# Side-chain requirements of a minibinder against NfuA

A binder that pairs with an exposed β-strand must satisfy its backbone hydrogen bonds while accommodating the side chains around it. On the Fe/S biogenesis protein NfuA from Teredinibacter turnerae, the site examined here set acidic, basic and nonpolar groups close together, so each binder position faced a different chemical environment.

The target sequence was: MLNVTITDSAQTYLRELLEKQACEGIGIRMFVSNPGTPQAETCIAYCRPGEAEEADHVMELSGFNAYFEDRSVPFLDEAKVDYAPDKMGGQLTIRAPNSKMPKISDDSPIEDKINYVLYNEVNPGLASHGGNVSLERLTDDGMAILRFGGGCQGCSAVDMTLKQGVEKTLMERIPELAGVRDVTDHSDKSNAYY

The 85-residue starting minibinder was: QSPAQRILELLRADDRRGLVALLKEVYARQRDPNGNVVLRQMERRGGRPEEVVLVIVQMDPGELLLSVRPEFDDEQRFYIIPTNQ

In silico complex, binder last:
Amino acid sequence: MLNVTITDSAQTYLRELLEKQACEGIGIRMFVSNPGTPQAETCIAYCRPGEAEEADHVMELSGFNAYFEDRSVPFLDEAKVDYAPDKMGGQLTIRAPNSKMPKISDDSPIEDKINYVLYNEVNPGLASHGGNVSLERLTDDGMAILRFGGGCQGCSAVDMTLKQGVEKTLMERIPELAGVRDVTDHSDKSNAYY
Amino acid sequence: QSPAQRILELLRADDRRGLVALLKEVYARQRDPNGNVVLRQMERRGGRPEEVVLVIVQMDPGELLLSVRPEFDDEQRFYIIPTNQ
């Protein structure tokens, strides 16, 4: 479940840093703020005795423990903590490729699979056209209702081709989807009589 | 010139003393109610604009952490900076 690599150089740097705190049993705690969003940030703090949470995952390292917030673990999948000395006294790095969106599995909820595909495969391409798309909701019968934004809102031939491409991608990646609709199609009748 | 731009220049110049002084000043003046400083700066990376997020937090008395994360990079860089003797 926990899949974080902390290199030997990072462990040495962190151990030396912790030893300077003159606190027996001190370790580090890692977590992700705003996980699963574009604003996700990997965070690191000291973890003194008694500060770990009961659900924290523990990694025993050479001379200290690293603690990981339970809810952050999926967003830290395949993360790597490294250290390289430099003129500023050294640079600790954390590469967390899944911090904005966790890896998904066949057992993941359909909504999570939709968001993963939109984030990783769809929205990068739409951004080049000034557009974006988000999941408005998933209906009880498995229909994904999408909200297109920016330059993808129109009805031009280019816009329709982009929207059809998004729908095709989702249906190919997530076979259990019943279908895909634009939020304007789903709500057209309610809005058309204003 | 924004504080974020100054911090990034000091990092590129490897100016440790300047960085320490600026981080102490920015942290003292700009921390939010949660005790954090969050700065956003538009930079250019290969001709493409990219937002860089900088976070300054107090990790311990006499010690600041500076985190630097470019928008299109999944790697965050952390500098742990002693601020006292």

All structures and effects on binding came from computed models of the complex, and none was measured. A script chose the mutations, and each design was compared with its parent, the best design up to that point.

In the starting model, binder Asp74, Gln76 and Phe78, in and just before strand 4, formed backbone hydrogen bonds with target Ala96, Ile94 and Leu92, respectively. On one flank, binder strands 2 and 3 met target Tyr46. On the other, binder helix 2 and the preceding loop met the target loop bearing Lys87 and Met88.

## The Tyr46 flank and the surroundings of target Arg95

The D60W variant was predicted to be an improved binder. Asp60, in binder strand 2, had rested against target Tyr46 and formed a salt bridge with Arg48. Tryptophan gave up the charge pair but spread across target Gln21, Cys23, Ile26, Tyr46 and Arg48, and both it and binder Glu63 hydrogen-bonded to Gln21. Nonpolar contact apparently suited this patch better than a carboxylate did, and the design became the parent.

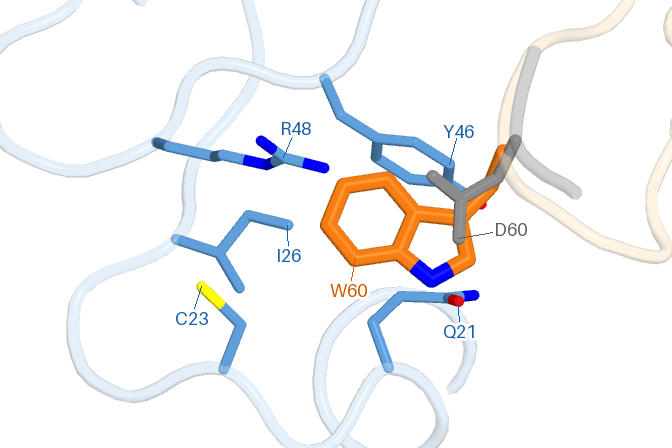
D60W is shown with target Gln21, Cys23, Ile26, Tyr46 and Arg48, with the old side chain in gray, the new one in orange and the target residues in blue. Each close-up shows one of several predicted models, with close polar atoms joined by dashes; the text follows the consensus of the predictions, so the two can differ.

Predicted affinity following E75Q turned out far lower. Glu75, in binder strand 4, had lain against target Thr93 and Arg95 and formed a salt bridge with the arginine. With glutamine, the binder could not be placed reliably. Because the amide preserves the size of glutamate while removing its charge, the charge was probably what mattered.

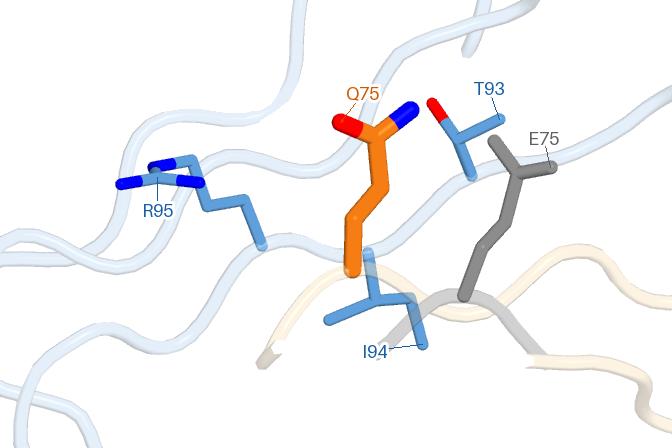
E75Q is shown beside target Thr93, Ile94 and Arg95.

L65M weakened the modelled affinity for the target. Leucine and methionine at this strand 3 position both only grazed target Ile44, so local contacts did not explain the result. Elsewhere, the binder gained contacts with target Met88, but its Asp14 approached the like-charged target Asp86 and its Glu75 lost the salt bridge to Arg95, either of which may have contributed.

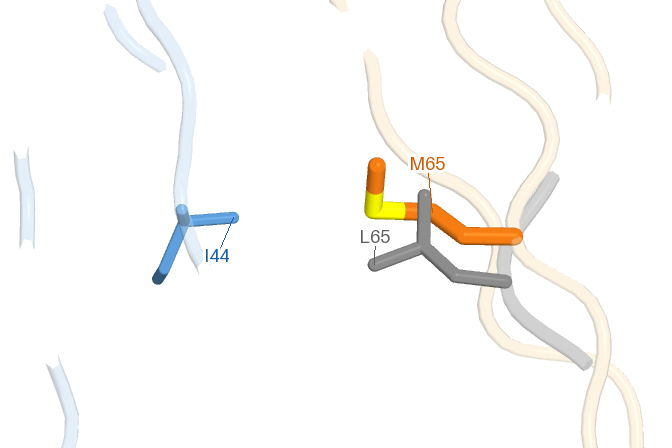
L65M is shown next to target Ile44.

The variant combining V53H, M59I and W60N was computed to be a severely impaired binder. Within strand 2, His53 gained a hydrogen bond to target Glu41, and Asn60 kept one to Gln21 while losing the broad coverage of tryptophan. Ile59 only brushed the target, whereas methionine had sat against Ala45 and Tyr46. Binder Glu63 also lost its hydrogen bonds to Gln21 and Tyr46. Uncovering Tyr46 was a plausible cause, although no single mutation could be blamed.

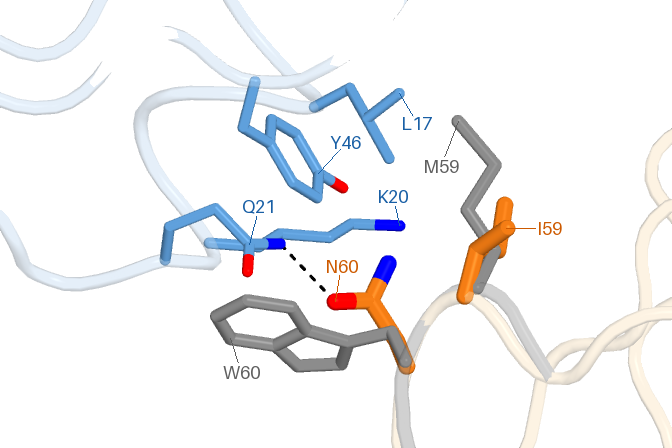
W60N and M59I are shown with target Leu17, Lys20, Gln21 and Tyr46, with the parent superimposed on the new pose.

After D15S, D74W and E75Y, computed affinity was much lower. Binder Asp15 had made only marginal contact with target Met88, whereas Asp74 and Glu75 had both formed salt bridges with Arg95. No dependable arrangement of the new complex emerged. Replacing those carboxylates with bulky aromatic rings probably left the arginine poorly complemented, in keeping with E75Q.

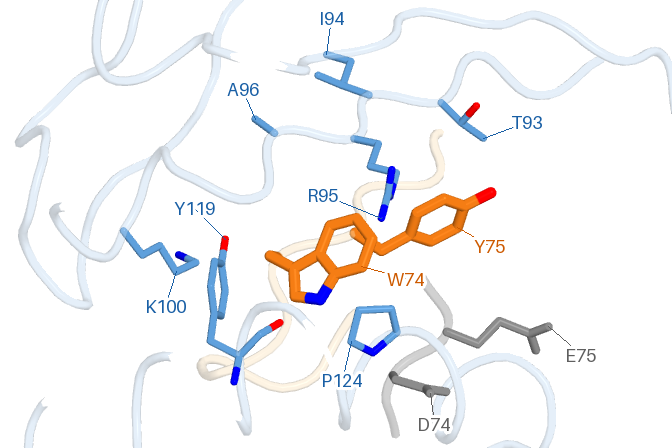
D74W and E75Y are shown near target Thr93, Arg95, Ala96 and Lys100, with the parent overlaid on the new pose.

Together, V53K, E63W and E75W greatly weakened predicted affinity. Binder Lys53 formed a salt bridge with target Glu41, while Trp75 still lay against Thr93 and Arg95 but could offer no opposing charge. In strand 3, Trp63 exchanged the hydrogen bonds to target Gln21 and Tyr46 for contact with Leu17, and binder Met59 left Ala45 and Tyr46. The new contacts seemed insufficient to offset losses in both regions.

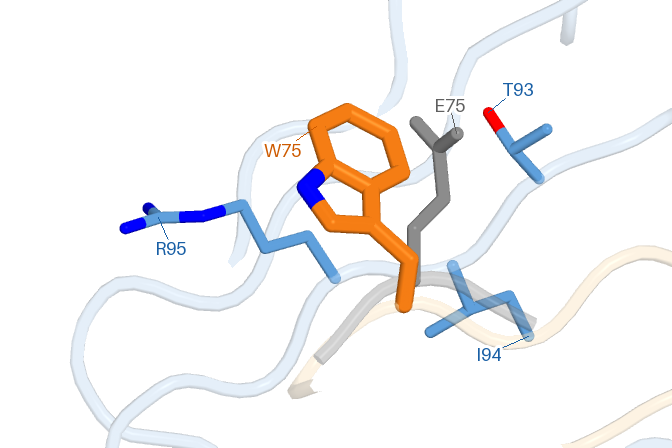
E75W is shown against target Thr93, Ile94 and Arg95.

The M59L variant was modelled as a far poorer binder. Leucine did not maintain the contact that methionine had made with target Ala45 and Tyr46, and the binder moved, releasing Lys87 and Met88. Since isoleucine had also engaged poorly here, hydrophobicity alone appeared inadequate. The position probably depended on the reach and flexibility of the unbranched methionine.

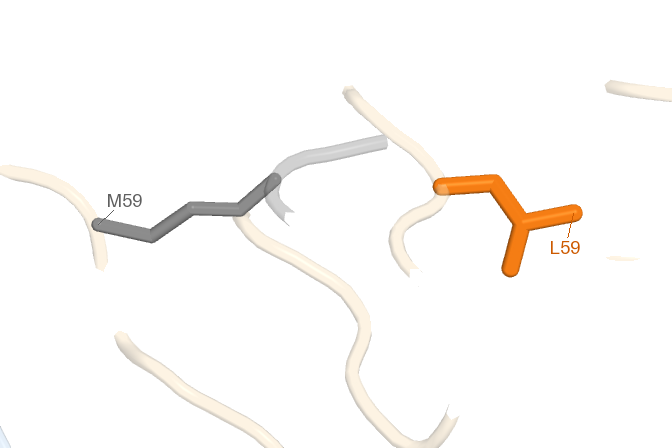
M59L is shown with the parent superimposed on the new pose and no target residue near enough to be drawn.

Expected affinity following D73W fell sharply. In the parent, this binder loop aspartate had formed another salt bridge with target Arg95. Tryptophan instead settled against target Asn123, Pro124 and Ala127, and the repositioned binder met the Met88 loop through different residues. Either the lost charge or a competing site for the indole could have been responsible, and D60W remained the parent.

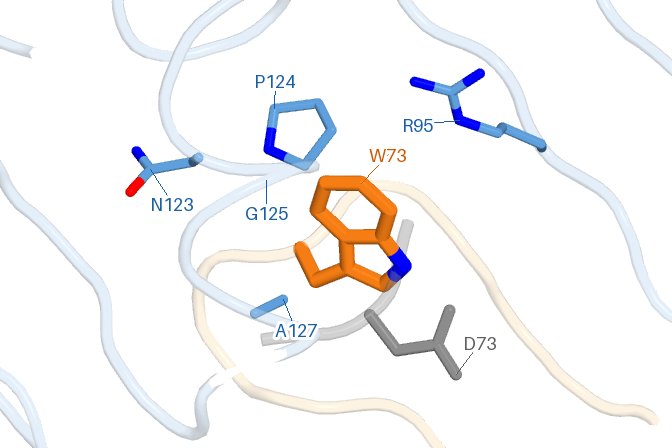
D73W is shown with target Arg95, Asn123, Pro124 and Ala127, with the parent overlaid on the new pose.

## The target's Met88 loop and the paired strands

R16V slightly weakened predicted affinity for the target. Arg16, in binder helix 2, had leaned on target Met88, which the shorter valine did not consistently reach. Binder Asp14 and Leu19 also lost contact with that loop. A new salt bridge between binder Arg77 and target Asp86, among other gains, may have limited the cost.

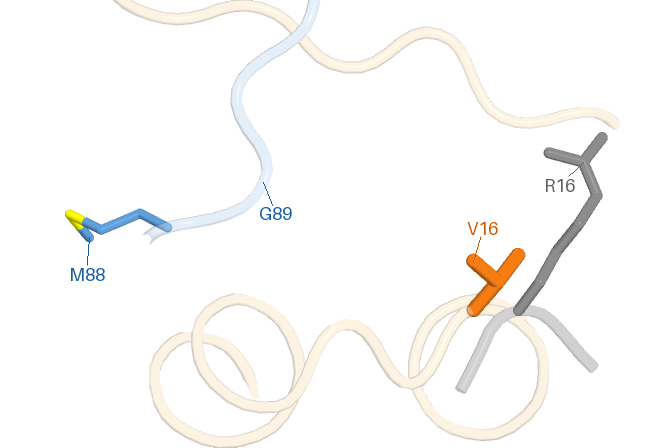
R16V is shown beside target Met88 and Gly89.

The design carrying R16I, Q76L and I80L was predicted to be a greatly impaired binder, and its placement on the target was uncertain. In the parent, Arg16 had contacted target Met88 and Ile80 had contacted Leu17, while the Gln76 side chain hydrogen-bonded to Glu41 and Thr42. Leucine cannot form such side-chain bonds, which offered one explanation, but the mutations were not separated.

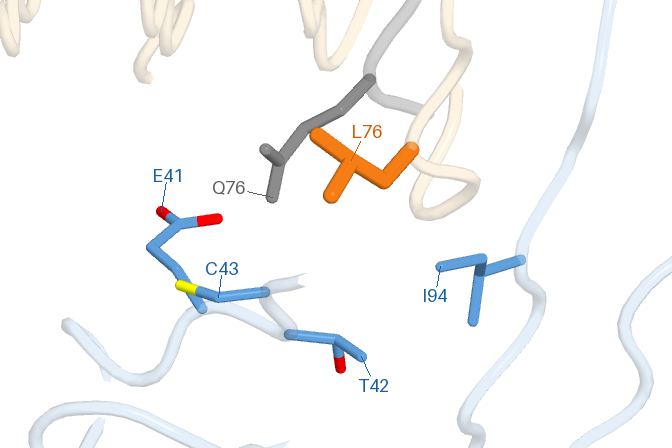
Q76L is shown among target Glu41, Thr42, Cys43 and Ile94.

Modelled affinity following E63Q, S67H and D74I turned out far lower. Binder Ile74 retained the backbone bond to target Ala96 but lost the salt bridge to Arg95. Gln63 bonded to target Tyr13 in place of Gln21 and Tyr46, and His67 lost the slight contact that serine had made with Glu41. The binder adopted a different position, suggesting that the original side chains had helped to orient it.

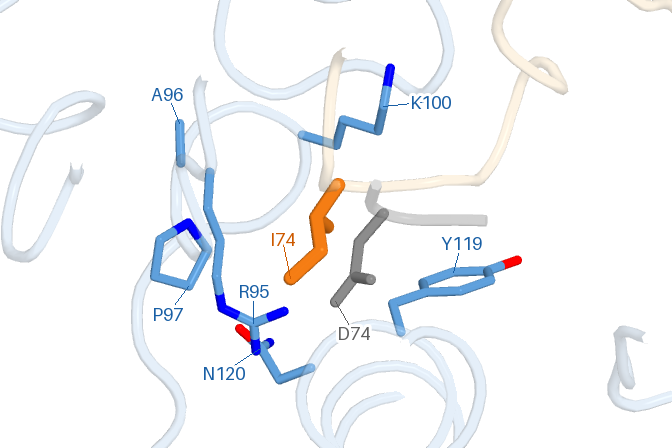
D74I is shown with target Arg95, Ala96, Pro97, Tyr119 and Asn120, with the parent superimposed on the new pose.

Q76K severely reduced the computed affinity, and no reliable binding geometry was found. The glutamine amide can both donate and accept hydrogen bonds, and it had engaged target Glu41 and Thr42, including the Thr42 backbone. Lysine is longer and can only donate. Despite the nearby acid, this binder position seemed to require a precise polar fit that a positive charge could not replace.

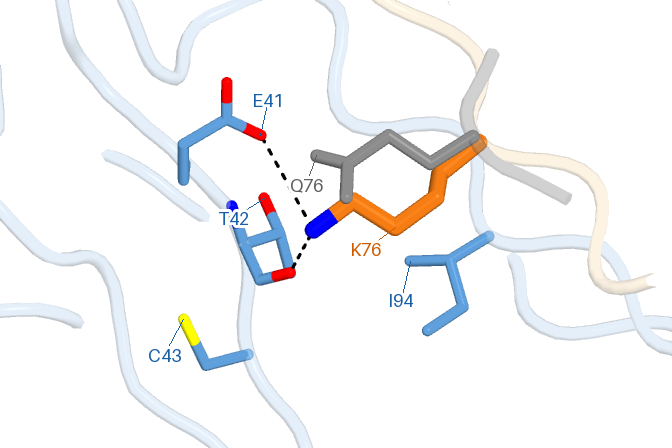
Q76K is shown with target Glu41, Thr42, Cys43 and Ile94.

The variant with D14E, W60A and Y79W emerged from the prediction as an improved binder. Glu14 kept the contact with target Lys87. Ala60 retained only Tyr46 from the patch that tryptophan had covered, and binder Glu63 lost its bond to Gln21. In strand 4, Trp79 stayed against target Met88 and Gln91 and hydrogen-bonded to Asp86, whereas tyrosine had bonded to Gln91. The gain could not be assigned to one mutation, but a large residue at position 60 was evidently dispensable in this combination. All three mutations were carried forward.

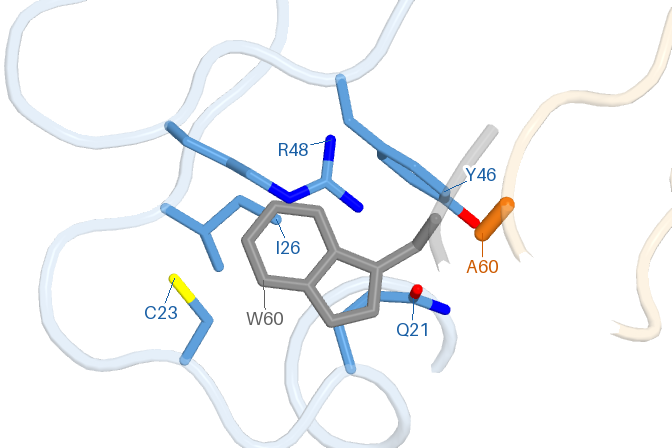
W60A is shown with target Gln21, Cys23, Ile26, Tyr46 and Arg48.

Predicted affinity after W79M was far below that of the new parent. Methionine kept none of the indole's contacts with target Asp86, Met88 and Gln91. The binder swung away from that loop and met target Phe31, Cys43 and Ile44 through its Asn34 and Asn36. As both tyrosine and tryptophan had been accommodated, position 79 appeared to favor an aromatic ring bearing a hydrogen-bond donor.

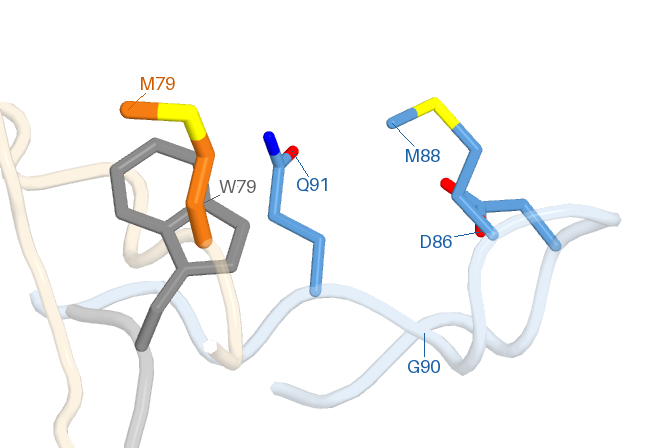
W79M is shown near target Asp86, Met88, Gly90 and Gln91, with the parent overlaid on the new pose.

## The target strand from Glu41 to Ile44

V55R improved the modelled affinity for the target. Valine, in binder strand 2, had scarcely reached target Glu41, whereas arginine formed a salt bridge with it. The long cationic side chain apparently added a charge pair without disturbing the existing interface, and this design became the parent.

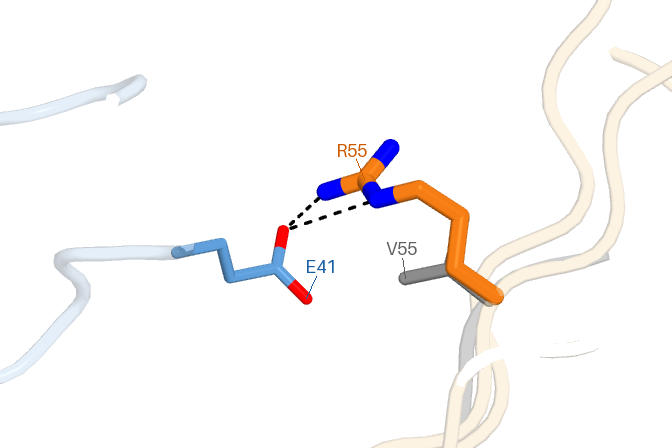
V55R is shown beside target Glu41.

The F78W variant was predicted to be a roughly equivalent binder. Tryptophan preserved the backbone bond to target Leu92 and the nonpolar contacts with Ile44, Leu92 and Ile94, and extended to Thr42 and Cys43. However, binder Glu75 and Arg77 no longer lay as closely against target Arg95 and Gln91, respectively. Gains and losses may have cancelled, and Phe78 was retained.

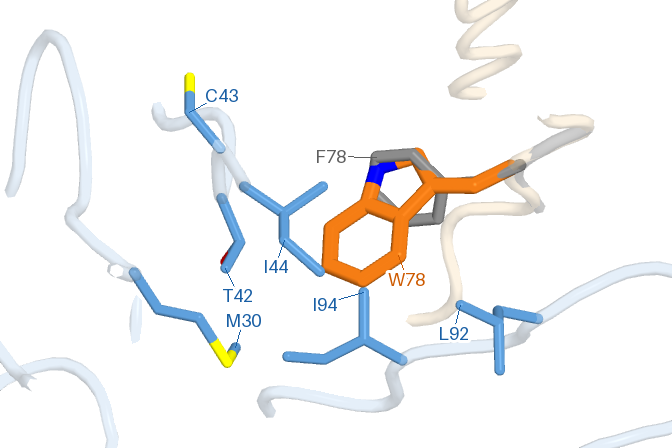
F78W is shown among target Met30, Thr42, Cys43, Ile44, Leu92 and Ile94.

## The interface as a whole

The best design carried D14E, V55R, D60A and Y79W relative to the start. It was predicted to bind far better than the starting design, and its interface was modelled with confidence.

Its sequence was: QSPAQRILELLRAEDRRGLVALLKEVYARQRDPNGNVVLRQMERRGGRPEEVVLRIVQMAPGELLLSVRPEFDDEQRFWIIPTNQ

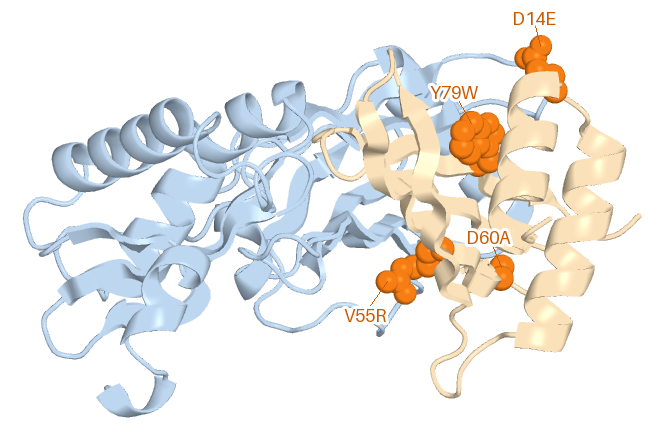
The final complex is shown with the target in pale blue, the binder in pale orange and the side chains that differ from the start as orange spheres.

The predictions favored a binder whose strand 4 and preceding loop paired with the target backbone from Leu92 to Ala96. Along that segment, they preferred acidic residues at binder positions 73 to 75 near target Arg95, with the clearest evidence for Glu75. They also favored glutamine at 76 against target Glu41 and Thr42, either phenylalanine or tryptophan at 78 over Ile44, Leu92 and Ile94, and a hydrogen-bonding aromatic residue at 79 beside Met88.

On the flanks, the models favored methionine at binder position 59 against target Ala45 and Tyr46, arginine at 55 opposite Glu41 and, more weakly, arginine at 16 against Met88. Position 60 accommodated tryptophan or, in combination, alanine. Leucine was preferred to methionine at 65, while support for Glu63 came only from combined mutations. The changes to avoid, according to these predictions, were removing negative charge near target Arg95, branching the side chain at binder position 59, replacing the amide at 76 and giving up the ring at 79.